Mutating a minibinder against fructose PTS transporter subunit IIA

The target is fructose PTS transporter subunit IIA from Abiotrophia, or possibly one domain of it.

Target sequence: MLLSNDAIYFNQTLTSQAAVFDFLAKQAVTLGIATDAGAVLASLQEREALGTTGMMDGFAIPHAKDASIKEAKVLILKLTSGIDWQSMDGQAIDFIFCLMIPDSQAGTTHLKLLSLLARLLMRQPVKQALKEAQSPQAILHVLAQELES

Starting binder: SEKEEIREKLKAYVFVIIAYLYPRFPDREFRRLYREFLRAIAGRSTEKLLRLVDRMERLLERYAERGEIDEEELELFYEILEEFRRLIRRLRR

The predicted pose of the binder on its target:
Amino acid sequence: MLLSNDAIYFNQTLTSQAAVFDFLAKQAVTLGIATDAGAVLASLQEREALGTTGMMDGFAIPHAKDASIKEAKVLILKLTSGIDWQSMDGQAIDFIFCLMIPDSQAGTTHLKLLSLLARLLMRQPVKQALKEAQSPQAILHVLAQELES
Amino acid sequence: SEKEEIREKLKAYVFVIIAYLYPRFPDREFRRLYREFLRAIAGRSTEKLLRLVDRMERLLERYAERGEIDEEELELFYEILEEFRRLIRRLRR
Repeated sequence: MLLSNDAIYFNQTLTSQAAVFDFLAKQAVTLGIATDAGAVLASLQEREALGTTGMMDGFAIPHAKDASIKEAKVLILKLTSGIDWQSMDGQAIDFIFCLMIPDSQAGTTHLKLLSLLARLLMRQPVKQALKEAQSPQAILHVLAQELES
Repeated sequence: SEKEEIREKLKAYVFVIIAYLYPRFPDREFRRLYREFLRAIAGRSTEKLLRLVDRMERLLERYAERGEIDEEELELFYEILEEFRRLIRRLRR
């Protein structure tokens, strides 16, 4: 499943982008999504070096594309306080959608995920509902409703 | 303001397109276009933004002609580019 409860994390001990990338790379292996945390981490760092993945209003969409990633997945991390990400609007990031993309699925799956997230993040009520959500199930509920539209 | 919100949405769409295309086509034309988009949004020129959307469309069509993106991908890109144009037209109002 592209979205699942076990891939949604509420974690207050992460205070930097580097810690977030390290955490997400390790979780990709823990969940069985990837086989090489070092490769996933390197891919996250390489993409970020091209230009920030921090968007607006506290949202970021870091992503990794690597041969060690075995299935497309979105890992979601909600922080209780924002961290520096050099985002496009200068705001600290506290809500992260991390895309894990297999090399074999770079095409349609990747574009559909990015299009979905772009549509969601253009809608203020959706952003507010995500920020107010207090559980992984609440986040999935908001996202499932938007997928049907 | 409404116009500033639209500019932030344009940055988000530029980000989405770049996030998708860079891992597949890390070439100089794509990187130049990305930087020009960000400068045009900051410079507030809607005419330049519309020309950049046209350039992106032509680039994607060349990738499709070479078989580097498929028909389904191209159709999704057309939807995204039409949203870009819609947002840019709202900046002119």

Every structure and outcome here is a computed prediction, with nothing measured at the bench.

Trial 1 makes the binder mutations Y20F and E73V, with the starting design as the reference. Y20, in helix 1, hydrogen bonds to the backbone of target G107 and lies against G107, H110, L111 and L114. E73, in helix 4, touches target G107. The predicted effect is neutral for binding, so the reference stays. F20 loses the hydrogen bond and L114, while V73 adds target T108. Either both changes matter little or they offset each other.

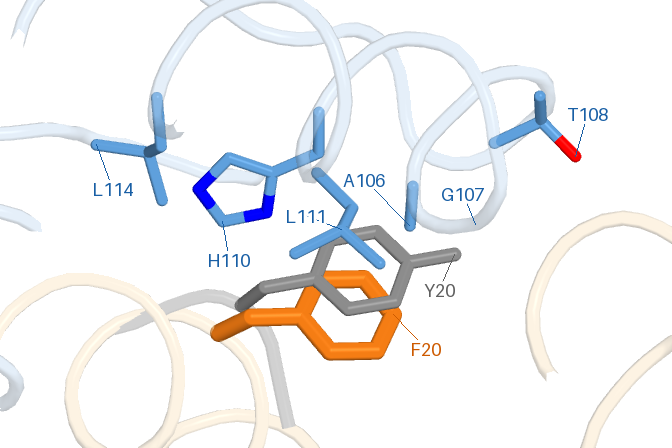
Y20F beside target G107, H110, L111 and L114, with the old side chain gray, the new one orange and target residues blue. Throughout, dashed lines are the polar contacts of just the one model drawn; a bond that most other predictions lack is treated as absent in the text.

Trial 2 is D70K, a charge reversal in a binder loop with no lasting target contact. As a result, predicted affinity is neither gained nor lost, and the mutation is dropped. K70 also stays clear of the target, which probably explains why its charge matters so little.

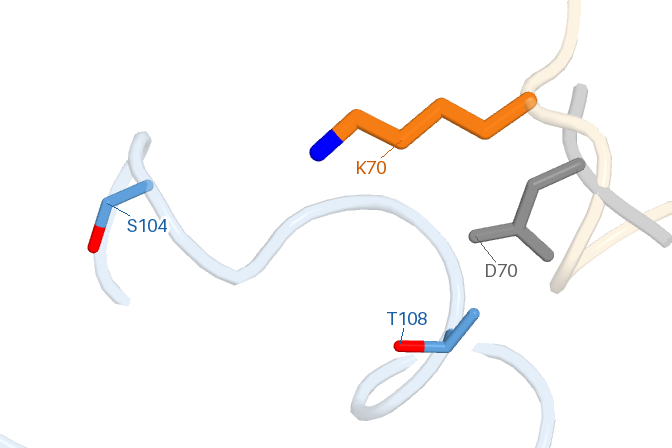
D70K with target S104 and T108.

Trial 3 pairs E72S with L87I, both in helix 4. E72 rests on target T108, and L87 has no stable contact with the target. The variant comes out at predicted parity and is not kept. The shorter S72 only grazes T108, and I87 remains outside the interface, so that contact at 72 seems dispensable.

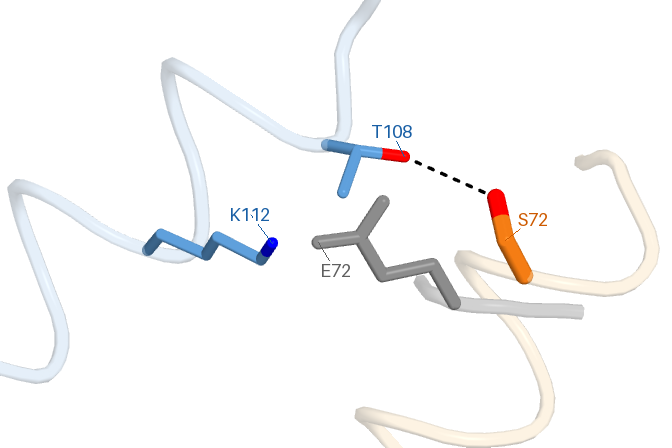
E72S with target T108 and K112.

Trial 4 is A12W in helix 1, where alanine just brushes target M55 and M56. Against the reference, the variant is predicted to bind tighter, and it becomes the new reference. W12 packs against target M55, M56, A118, L121 and M122, and binder E73 picks up target T108. The large indole likely fills a hydrophobic space between a target loop and helix that alanine leaves open, with flexible methionines fitting around the ring.

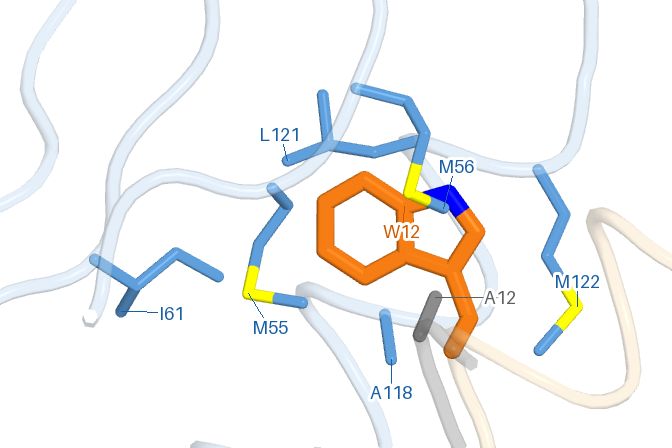
A12W among target M55, M56, I61, A118, L121 and M122.

Trial 5 combines E8Q and K9V in helix 1. E8 skims target M56, and K9 lies along target M122. Predicted affinity turns out lower, and neither is kept. Q8 now leans on M56 and V9 still meets M122, so the contacts do not explain the decline. Valine's weak preference for helices is one possible cause.

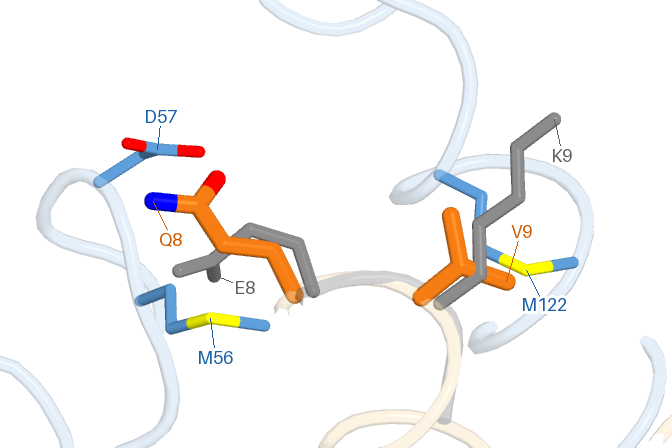
K9V and E8Q with target M56, D57 and M122.

Trial 6 tries K9L and L76Y. K9 touches target M122, and L76, in helix 4, sits against target L111 and K112. In this binder, the pair reduces predicted binding and is discarded. Both new side chains keep those partners, but binder Y13 leaves target M122, binder E72 loses a salt bridge to target K112, and binder E8 comes near the like-charged target D57. The bulkier tyrosine may shift the binder, though both losing variants at position 9 also lack the lysine.

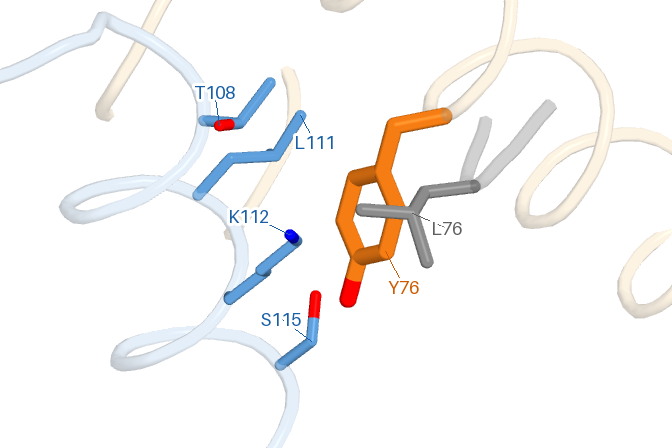
L76Y with target T108, L111, K112 and S115.

Trial 7 introduces E8A and Y20I. E8 is at the edge of target M56, while Y20 has its hydrogen bond to target G107 and its packing from G107 to L114. The predicted effect is unfavorable for binding, and the reference stands. A8 still only grazes M56. I20 retains L111 and L114 but gives up G107 and H110, and binder V16 loses target L114. Since phenylalanine is tolerated in trial 1, the missing ring is a likelier cause than the missing hydrogen bond, although E8A may contribute.

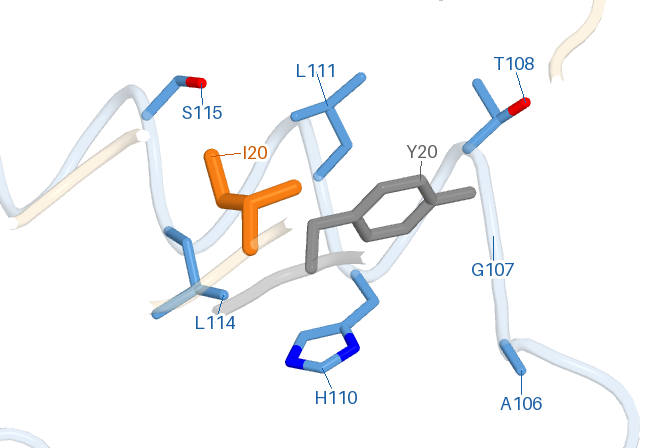
Y20I with target G107, H110, L111 and L114.

Trial 8 brings together K11Y, Y20W and E73V. K11, in helix 1, touches target M56 and M88, Y20 is bonded to target G107 and packed beside H110, L111 and L114, and E73 meets target G107 and T108. With these mutations, a great deal of predicted affinity is gained, and all three enter the reference. Each new residue keeps its predecessor's partners, including the hydrogen bond at 20. Binder E8, F15 and Y22 also gain packing with target M56, L114 and R47, respectively. Broader rings and the removal of two charges from largely nonpolar contacts plausibly improve the fit, but no single mutation can be credited.

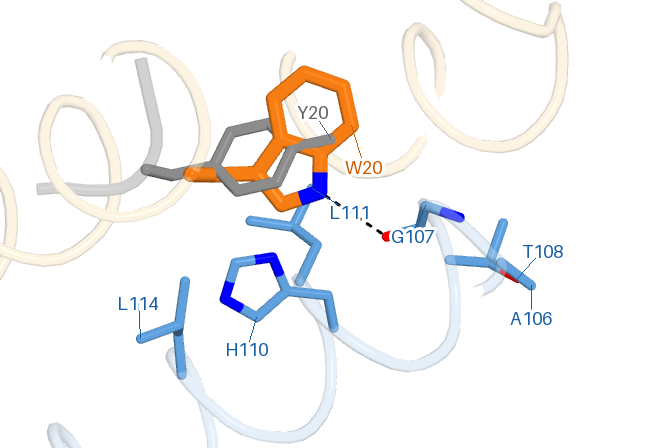
Y20W with target G107, H110, L111 and L114.

Trial 9 makes F15G, A19G and E83D. In helix 1, F15 lies on target M55, I61 and L114, and A19 on target H63 and L114. E83, in helix 4, has no consistent partner on the target. The variant shows a large predicted affinity loss and is set aside. G15 hardly reaches target M55 and M88, binder W12 loses target I61, and binder R24 loses target H110. G19 does form a backbone hydrogen bond to H63, and D83 a salt bridge to target R119. These apparently cannot offset the cavity left by the phenyl ring, and two glycines may also loosen the helix.

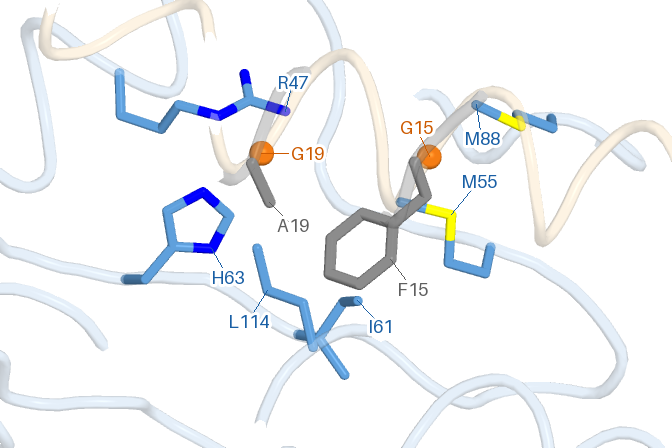
F15G and A19G with target M55, I61, H63, M88 and L114.

Trial 10 shortens two side chains with V16A and V73A. V16, in helix 1, contacts target L114 and S115, and V73 contacts target G107 and T108. Compared with the reference, the variant is predicted to bind far more weakly, so both valines stay. A16 makes only glancing contact with target L114 and A118, as does A73 with T108 and L111. Binder F15 gains target T53, but binder R24 loses target H110. Alanine probably leaves gaps along the target helix at one or both sites.

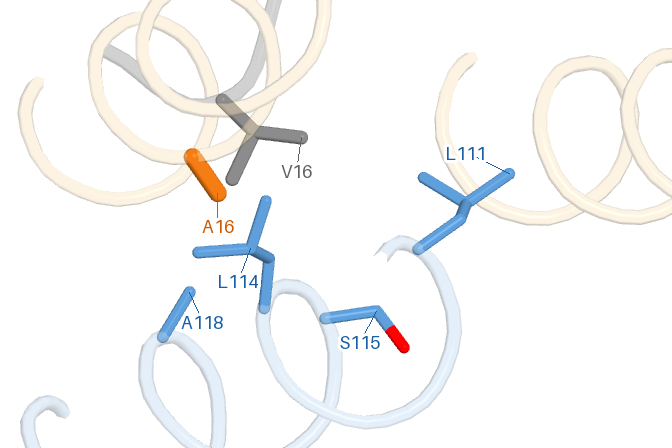
V16A with target L111, L114, S115 and A118.

Trial 11 is Y22H, Y34H and L38F. Y22, in helix 1, rests against target R47 and L50. In helix 2, Y34 touches target L50 and L38 touches target M88. Predicted affinity after these changes is lower, and none is retained. H22 keeps only L50, H34 scarcely reaches it, and F38 stays on M88. Binder R31 also loses L50, and binder W20 loses target L114. Two smaller, more polar rings may cover the nonpolar L50 poorly, though L38F cannot be excluded.

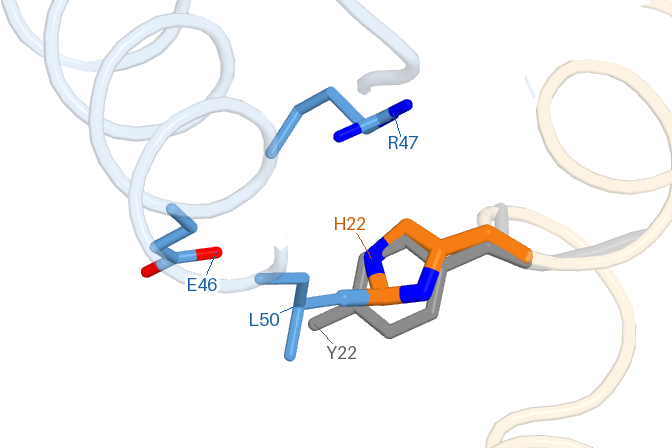
Y22H with target E46, R47 and L50.

Trial 12 combines A19G and Y22L. A19 touches target H63 and L114, and Y22 touches target R47 and L50. Together they boost predicted binding, and this variant becomes the reference. G19 again hydrogen bonds to H63 through its backbone, and L22 packs against L50 alone. Binder F15 gains target T53 and binder E83 forms a salt bridge with target R119, while binder W20 loses target L114. Glycine may let the helix approach H63, and leucine is a natural partner for L50, but their effects are not separated. The result also points away from A19G as the main problem in trial 9.

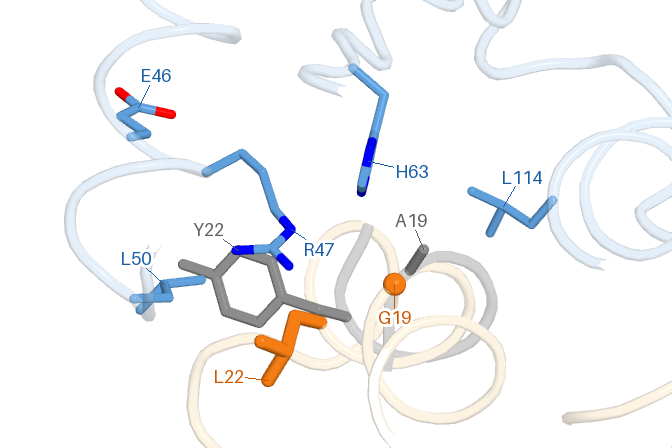
Y22L and A19G with target E46, R47, L50, H63 and L114.

Trial 13 pairs V16A with I80M. V16 sits on target L114 and S115, and I80, in helix 4, on target L111. The predicted effect is strongly unfavorable for binding, and the reference holds. A16 keeps only L114, while M80 keeps L111 and adds S115. The contact changes look modest for such a drop, but V16A is shared with trial 10, which suggests that valine's bulk matters here.

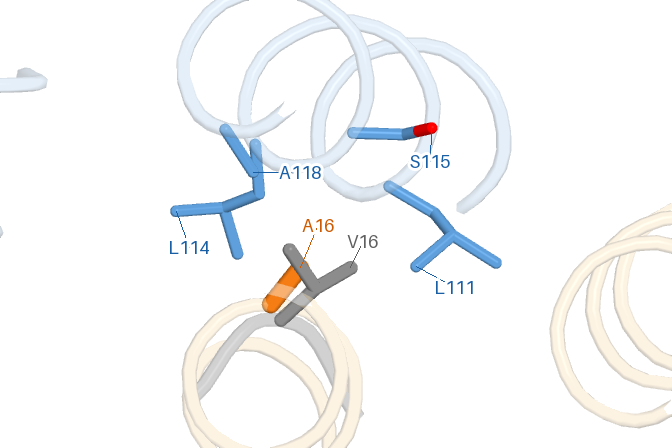
V16A with target L111, L114, S115 and A118.

Trial 14 makes R31Q, A40S and D70S. R31, in helix 2, lies against target L50, whereas A40 in the same helix and D70 in a loop have no regular target contact. As a result of the three, predicted affinity is lost, and they are dropped. None of the new residues holds a contact with the target. Binder R24 gains a hydrogen bond to the backbone of target A106, but binder E83 loses its salt bridge to target R119. That loss and the reduced cover over L50 are plausible causes.

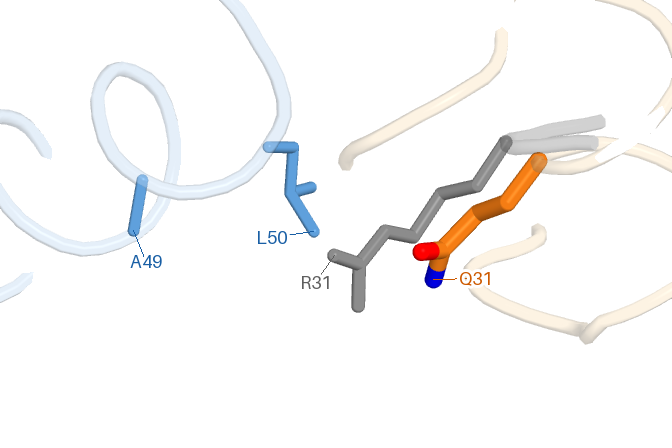
R31Q with target A49 and L50.

Trial 15 combines E8S, F15G and V16A. E8 touches target M56 near the like-charged D57, F15 lies on target T53, M55, I61 and H63, and V16 on target L114 and S115. The variant gives a predicted affinity loss and is not adopted. S8 and G15 make only faint contacts, A16 moves to target I61, and binder W20 loses its hydrogen bond to target G107. Binder W12 gains target F59, and binder I17 gains target S115 and A118. Helix 1 seems to resettle, which, with the charge at 8 gone, may explain why the loss is milder than in earlier trials with F15G or V16A.

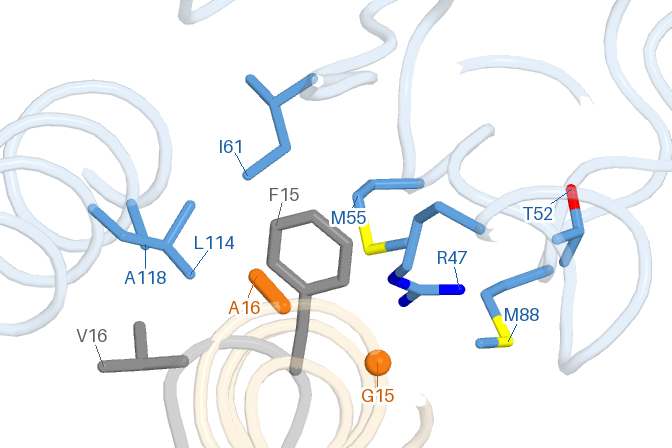
F15G and V16A with target M55, I61, M88, L114 and A118.

The best design overall is the reference from trial 12, carrying K11Y, A12W, A19G, Y20W, Y22L and E73V. It is predicted to bind far better than the start, and its modelled interface is confident.

Final binder: SEKEEIREKLYWYVFVIIGWLLPRFPDREFRRLYREFLRAIAGRSTEKLLRLVDRMERLLERYAERGEIDEEVLELFYEILEEFRRLIRRLRR

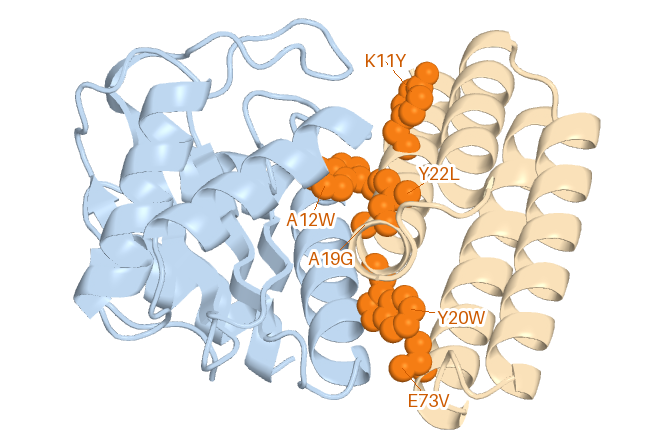
The final complex, with the target pale blue, the binder pale orange and side chains that differ from the start as orange spheres.

For this target, the predictions favor a well-filled, mostly hydrophobic face on binder helix 1. The clearest case is tryptophan at 12, between target M55 and M56 on one side and A118, L121 and M122 on the other. With support only from combined mutations, they also favor aromatics at 11 by target M56 and M88, at 15 over target M55 and I61, and at 20 beside target G107, H110 and L111. Valine suits 16 against target L114 and S115, and glycine at 19 by target H63 works together with leucine at 22 on target L50.

In support, the favored design keeps binder R31 on target L50, and nonpolar V73, L76, F77 and I80 along the target helix from G107 to K112, with binder E83 paired to target R119. The predictions argue against shrinking binder positions 15 and 16, removing the ring at 20, or thinning the cover over target L50, and more tentatively against replacing binder K9 or enlarging L76. The changes tried at binder 70, 72 and 87 offer no predicted gain, and new polar contacts do not appear to make up for lost hydrophobic packing.